Exposed aromatic rings need covering, while nearby charged groups resist giving up their water unless they get a polar partner in return. One face of an archaeal YopX domain-containing protein makes both demands, mixing aromatic and aliphatic side chains with an acid-rich loop. The binder facing it here is a nanobody. Every effect on binding is judged from computed models of the complex and their interfaces, so neither structures nor outcomes are measurements.

The target sequence: MNKLKFRAHIKHLDLTWYVDRINFDTQEVVFIYQTYFTQGGEYIFKFGEVEIMQFIGLKDKDDIEIYEGDIIRTQIKIDGNDTFEIKYEESVGMFIGKPHKRDGEAFMFSMMKAGLPRPKNIQIEIIGDIYSQD

The starting nanobody: QVQLVEYGGGSVQAGGYLRLSCVASGSPLFRYASGWYRQAPGKERELVASIPYYGIADYADSVKGRFTISRDNAKNTVYLQMNSLKPEDTAVYYCAAAREEGFDFDYWGQGTQVTVSS

A model of the two together, with the target as the first chain:
Amino acid sequence: MNKLKFRAHIKHLDLTWYVDRINFDTQEVVFIYQTYFTQGGEYIFKFGEVEIMQFIGLKDKDDIEIYEGDIIRTQIKIDGNDTFEIKYEESVGMFIGKPHKRDGEAFMFSMMKAGLPRPKNIQIEIIGDIYSQD
Amino acid sequence: QVQLVEYGGGSVQAGGYLRLSCVASGSPLFRYASGWYRQAPGKERELVASIPYYGIADYADSVKGRFTISRDNAKNTVYLQMNSLKPEDTAVYYCAAAREEGFDFDYWGQGTQVTVSS
């Protein structure tokens, strides 16, 4: 039950990697570069060099872990939108889906379990993230 | 459960090229590491190319500069462009995927034959 997971975008390299460690004393994010062919090493960046994206503790319909900055598609439209960017919304203190293409109502994760006048079990699918090309 | 099917195998002359496709169904390949393995007659299966979801593709030394792995997330497909083919590239080529980066590949296609004649 590992809920504390991160990925980060390295701004000057335009690359996104999964985070190995965060060192708060030194304000650094550590990545392990390893391929199936190459022995890995540590790559270290300061907090200001990266954009850290948190695992939000939820998965999509295909059991894929949802992170901050993911772009999701909903099974049905919500206020005319079916694509949303995962962001932390301070005014309600939770992760929500902000409409990705045009303004409108946010996707609230409570809608995945709603049994009231909305369709049951609105499913979501991750289709990308804010740093990947559509 | 993801299901993988390879396409694009065939016979070519040495120096030729082929493009293999690996089409996934059942689940998206989103957040999967993908790879291409090959197995020549009488040899063990070997990894020739890999591409993590995040990060950079890498290759076995025997195919570097000749093979290119790529991915199209919209088509749920992984490709292997094989250029400057040699008779020793003759093998059954398998697409593979791993749900978590850096871990063993858990999902496999049935393979497609590539034959390179001199």

Each design adds mutations to the best nanobody so far, the incumbent, and is compared with it.

The first design, G55S+D58W, alters CDR2. G55 only grazes target T16 and W17, while D58 hydrogen-bonds to target T35 and T38 and rests against T35 and F37. The result is a far poorer predicted binder, with no reliable placement on the target. A bulky indole probably cannot replace a small carboxylate beside the threonines, though losing glycine's flexibility may also hurt.

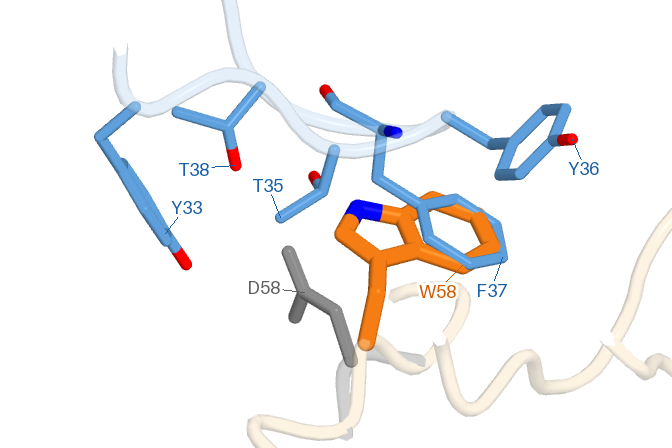
D58W laid onto the earlier pose, with the old side chain gray, the new one orange, and target residues including T35, F37 and T38 blue. Each close-up shows one of several predicted models, with close polar atoms joined by dashes; the text counts only contacts that most of the models share.

In R31V+S50F, the outgoing CDR1 arginine lies against target I64, and the CDR2 serine against target Y36. This too is a much poorer predicted binder, and its position is uncertain. Valine may lack the necessary reach, or phenylalanine may crowd the tyrosine.

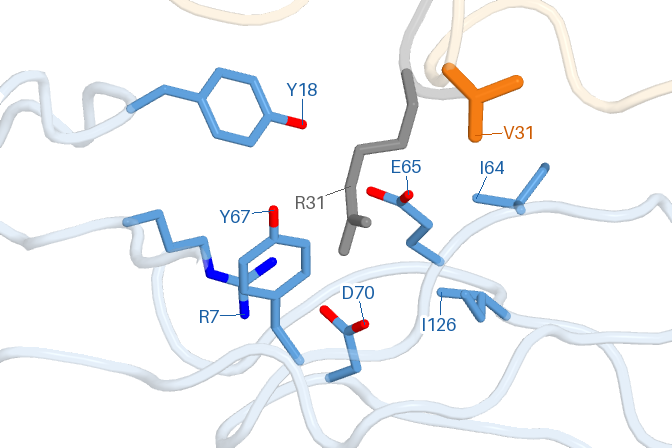
R31V overlaid on the earlier pose, near target R7, I64 and D70.

R31W+F105W replaces the same arginine on target I64, along with a CDR3 phenylalanine that touches target Y36. The pair makes a far poorer predicted binder. No dependable complex emerges, suggesting that at least one of these positions cannot use a larger ring system.

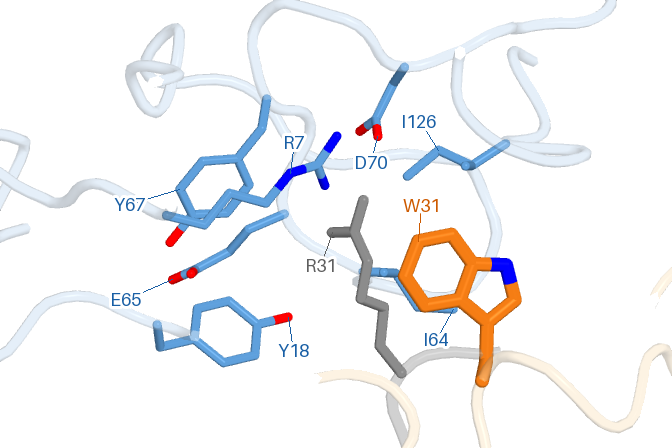
R31W among target Y18, I64, Y67 and D70.

S50K+Y54Q changes the serine beside target Y36 and a well-connected CDR2 tyrosine. Y54 hydrogen-bonds to target R7 and D129 and lies against R7, T16, W17 and Y18. The design is a poorer predicted binder, without a clear docking geometry. Glutamine gives up the flat aromatic surface, and lysine may be too long for the serine's place.

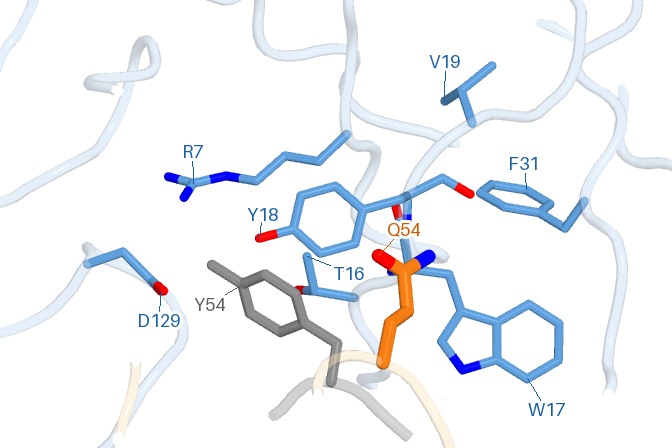
Y54Q on the earlier pose, with target R7, W17, Y18 and D129.

Y54F+Y59K takes only the hydroxyl from that tyrosine, the partner of target R7 and D129, and replaces Y59, which brushes target F37. Out comes a far poorer predicted binder. With no trustworthy model of its contacts, the missing hydroxyl cannot be separated from the new lysine as a cause.

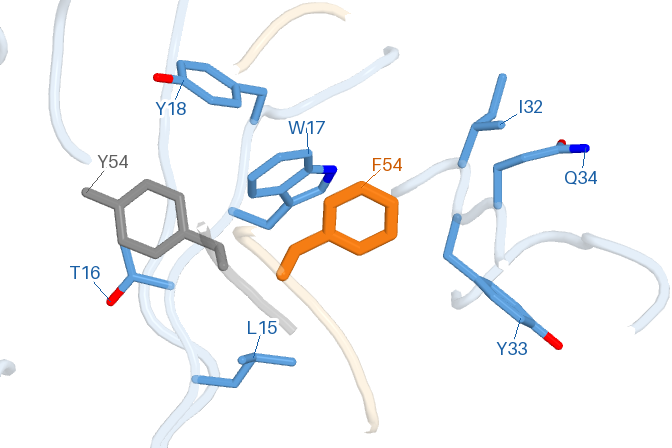
Y54F beside target L15, T16, W17 and Y18.

F30S+Y54G removes two rings: CDR1's F30 from target I126 and G128, and Y54 from the patch around target R7 and W17. It is a poorer predicted binder than the incumbent and finds no convincing fit. Lost nonpolar contact at either position is a plausible reason.

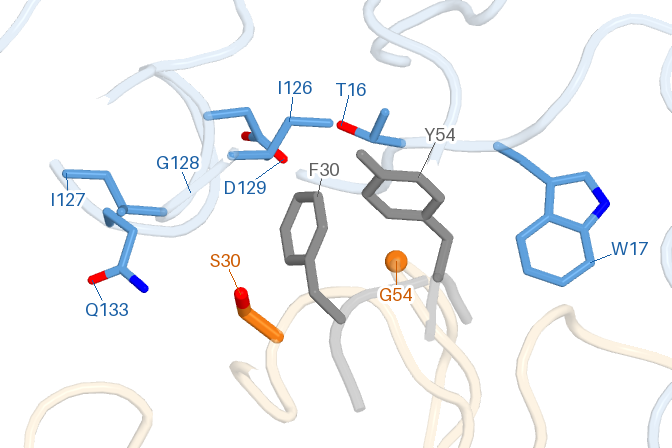
Y54G and F30S with target T16, W17, I126 and G128.

S27G+D58N pairs a CDR1 serine that has no consistent target contact with the aspartate bonded to target T35 and T38. The mutations yield a much poorer predicted binder, whose orientation is unresolved. Asparagine has nearly the shape of aspartate, so the charge may matter, but glycine could also loosen CDR1.

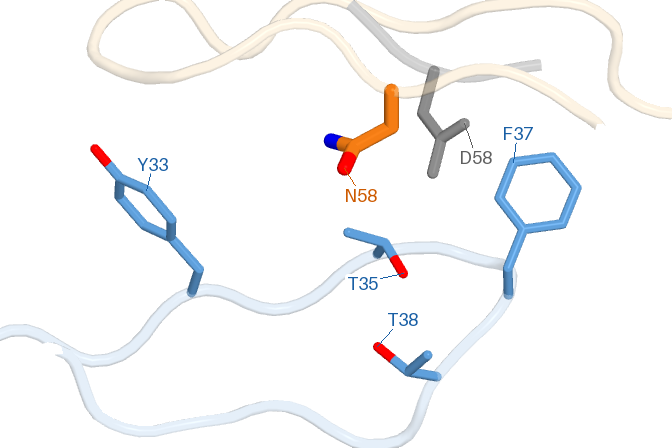
D58N next to target T35, F37 and T38.

R99S+F105G shortens two CDR3 side chains. R99 hydrogen-bonds to the backbone of target D62, and F105 meets target Y36. This is a far poorer predicted binder that cannot be placed with confidence, perhaps because CDR3 gives up contact with the acidic loop and the aromatic loop at once.

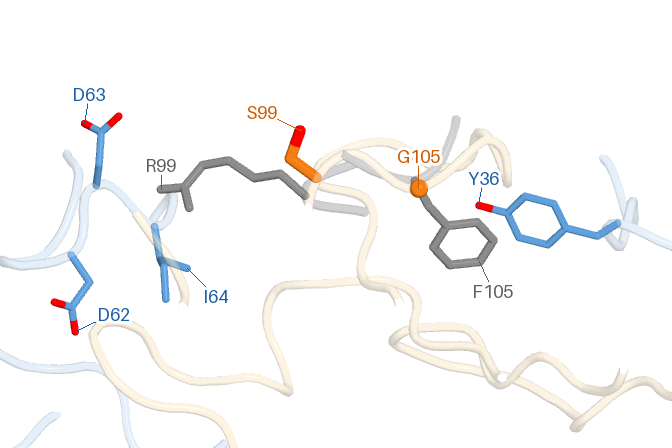
R99S and F105G superimposed on the earlier pose, with target Y36, D62 and I64.

G55E+F103Y changes the glycine skimming target T16 and W17 and a CDR3 phenylalanine whose backbone hydrogen-bonds to target Y36. A poorer predicted binder results, with no settled pose. Tyrosine can in principle make the same backbone bond, so the old contacts offer little explanation.

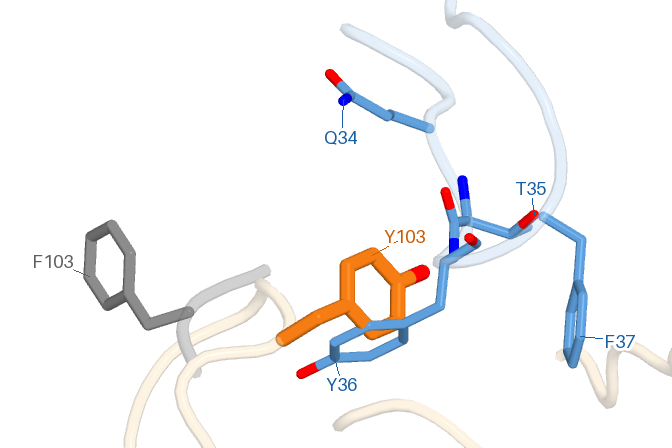
F103Y set onto the earlier pose, beside target Q34, T35, Y36 and F37.

A33I+R99K enlarges a CDR1 alanine that hardly reaches target Y36 and exchanges the arginine on the backbone of target D62 for another cation. The design is a better predicted binder and becomes the incumbent, so both mutations carry forward. I33 now sits against Y36, while K99 keeps the backbone bond and adds contact with target I64. Elsewhere in CDR1, S27 gains a hydrogen bond to target D62, R31 gains one to target Y18, and P28 meets target E125. Filling space beside the tyrosine while preserving the polar link probably seats the loops better, though neither mutation is tested alone.

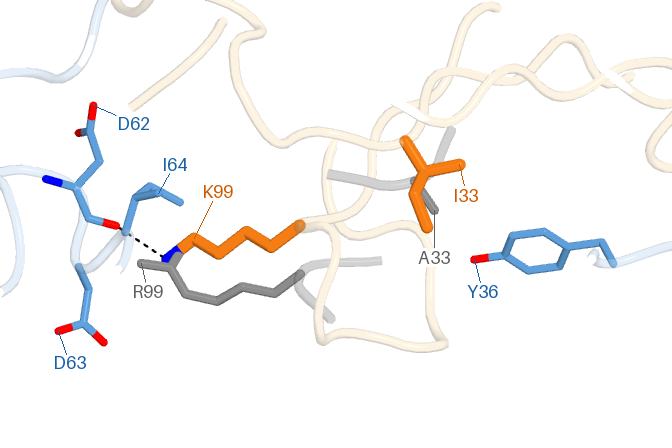
R99K and A33I with target Y36, D62 and I64.

On this background, S27D+D58N replaces a serine now hydrogen-bonded to target K61 and D62, plus the aspartate at target T35 and T38. It proves a far poorer predicted binder, lacking a reliable fit. The new aspartate could repel D62. D58N is also suspect, having appeared in two large losses, although never on its own.

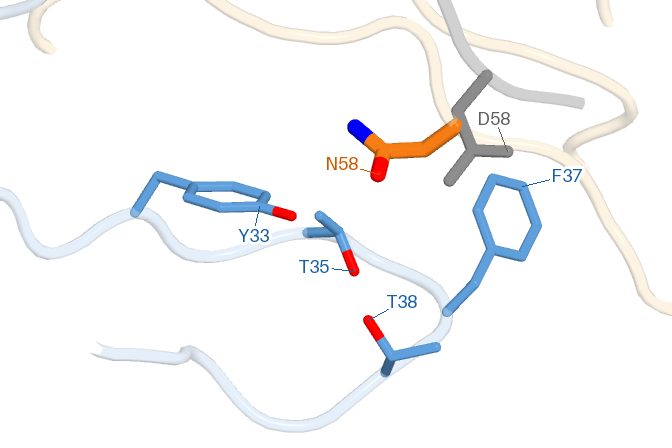
D58N with target Y33, T35, F37 and T38.

P28S+F103L exchanges the proline against target E125 and the phenylalanine whose backbone bonds to target Y36. As a predicted binder it is about level with the incumbent, which stays. S28 still touches E125 and adds a backbone hydrogen bond to it, plausibly because serine has the amide hydrogen that proline lacks. L103 preserves the bond to Y36, and a close approach between the like charges of nanobody E101 and target E65 disappears. Both mutations may be neutral, or their effects may cancel.

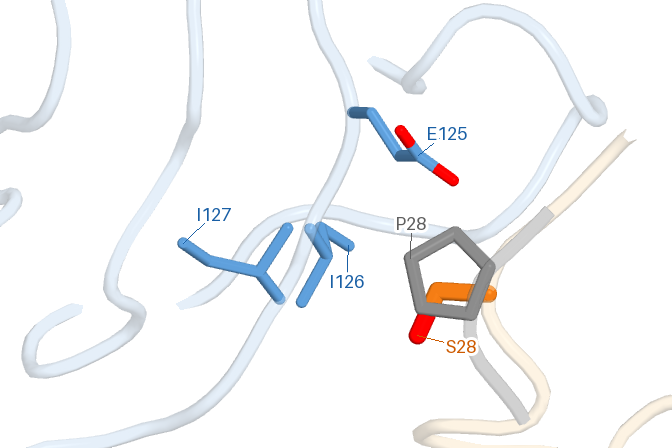
P28S alongside target E125, I126 and I127.

F30N+Y53L alters the ring now spanning target I126 through D129 and a CDR2 tyrosine that touches and hydrogen-bonds to target S132. The combination is a poorer predicted binder. N30 bonds to the backbone of target I127, while L53 merely brushes target Y18. The backbone of nanobody G26 gains a bond to target K61, and nanobody R31 meets target I126 but loses its bonds to Y18 and the E65 backbone. The new contacts apparently do not repay what is lost, including the broad cover of the phenyl ring.

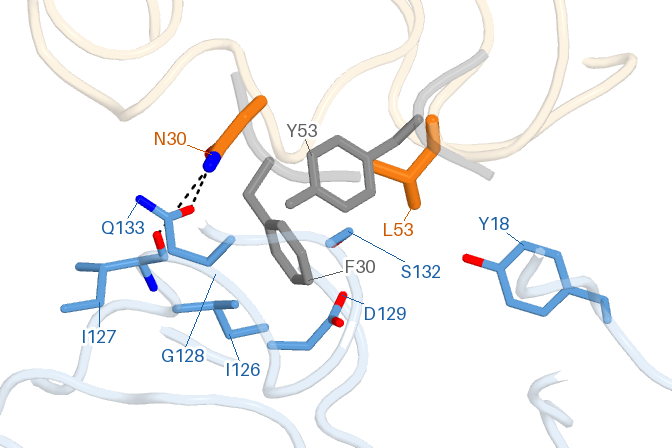
F30N and Y53L near target Y18, I127, G128 and S132.

In F30D+I33L, the same ring on target I126 through D129 becomes an acid, and the isoleucine on target Y36 becomes its isomer. This gives a much poorer predicted binder with no credible docking. A carboxylate seems ill suited to a partly nonpolar stretch flanked by acids, and leucine's different branching may add to the cost.

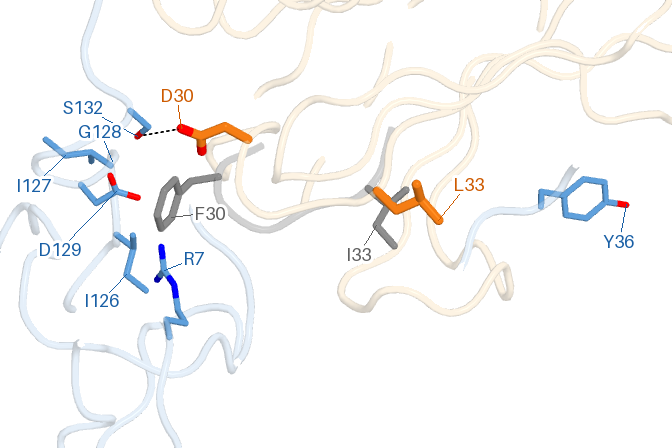
F30D and I33L with target Y36 and I126 through D129.

I33F+I56L changes two isoleucines, the first against target Y36 and the second, in CDR2, bonded through its backbone to target Y33. The design is a far poorer predicted binder, and its contacts cannot be read reliably. Phenylalanine might overfill the space by Y36, or leucine might shift CDR2.

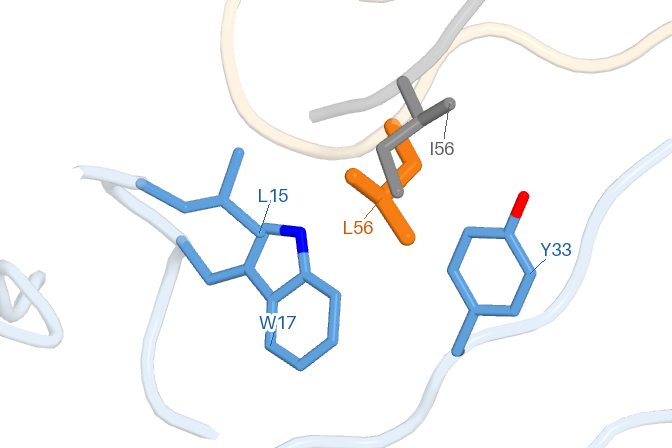
I56L near target L15, W17 and Y33.

S50M+K99H replaces a serine now in only light contact with target Y36 and F37, and the lysine that reaches target I64 and the D62 backbone. What emerges is a far poorer predicted binder with an uncertain pose. Histidine is shorter than lysine and mostly neutral, and methionine, like the other large replacements for S50, may lack room.

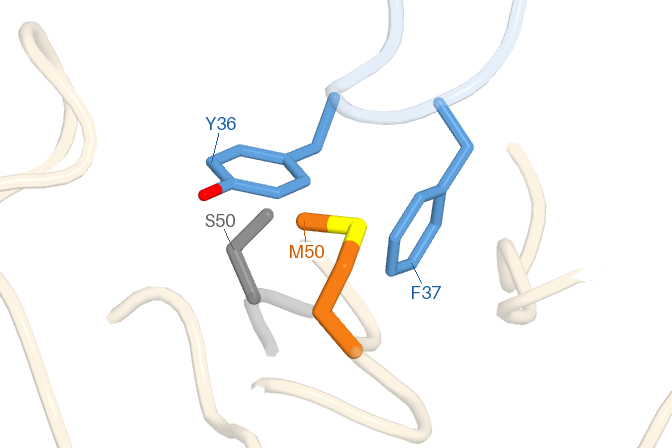
S50M beside target Y36 and F37.

P28S+Y53S puts serine in place of both the proline on target E125 and the tyrosine bonded to target S132. It is a far better predicted binder and takes over as incumbent. S28 bonds through its backbone to E125 and touches target I127, while S53 only grazes target R7 and W17. Nanobody G26 gains a backbone bond to target K61, F30 extends to target S132, and P52 settles against target W17. Nanobody Y54 loses both its bond and its packing with target R7, and R31 loses its bond to target Y18, so those contacts appear dispensable. A smaller residue at position 53 may let the loops reseat. Since P28S brings no net gain alongside F103L, the benefit could come from Y53S or from the pairing.

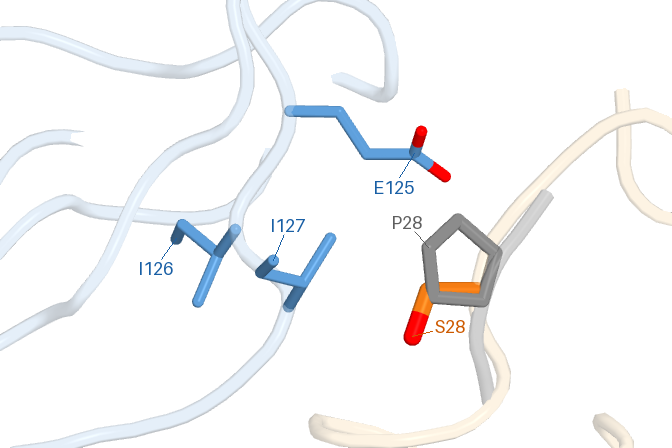
P28S with target E125, I126 and I127.

The best design overall carries P28S+A33I+Y53S+R99K and is a far better predicted binder than the starting nanobody, with a confidently modelled interface.

Its sequence: QVQLVEYGGGSVQAGGYLRLSCVASGSSLFRYISGWYRQAPGKERELVASIPSYGIADYADSVKGRFTISRDNAKNTVYLQMNSLKPEDTAVYYCAAAKEEGFDFDYWGQGTQVTVSS

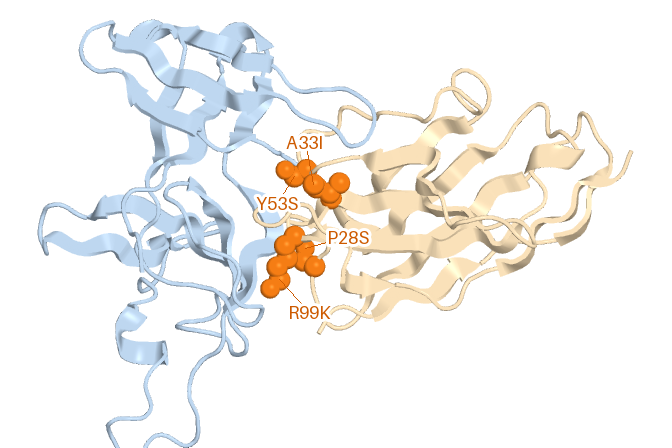
The whole final complex, with the target pale blue, the nanobody pale orange, and side chains that differ from the start as orange spheres.

The predictions favor a binder that surrounds target Y36 and F37 with well-fitted, mostly nonpolar side chains. Nanobody I33, F103 and F105 meet the tyrosine, framework A60 meets the phenylalanine, and framework L47 touches both. Beside them, the preferred residues are a small serine at 50 and an aspartate at 58 that bonds to target T35. Two more nanobody rings cover other patches: F30 along target I126 through D129, and Y54 on target L15 and W17, with a small neighbor at 53.

Around the target's charged residues, the models favor well-placed hydrogen bonds, often involving backbone. Nanobody S27 engages target K61 and D62, the S28 backbone reaches target E125, and K99 bonds to the backbone of target D62. Nanobody R31 lies on target I64 and forms a salt bridge with D70, despite the like charge of target R7 nearby.

Because the mutations come in pairs, the warnings for individual positions are inferences. The predictions argue against bulk at nanobody position 50, acids at 27 or 30, removing the rings at 30, 54 or 105, and replacing R31, G55 or D58. They also give no support to simply adding larger aromatics: on this surface they favor side chains sized to the space available, with polar groups placed where the target offers a partner.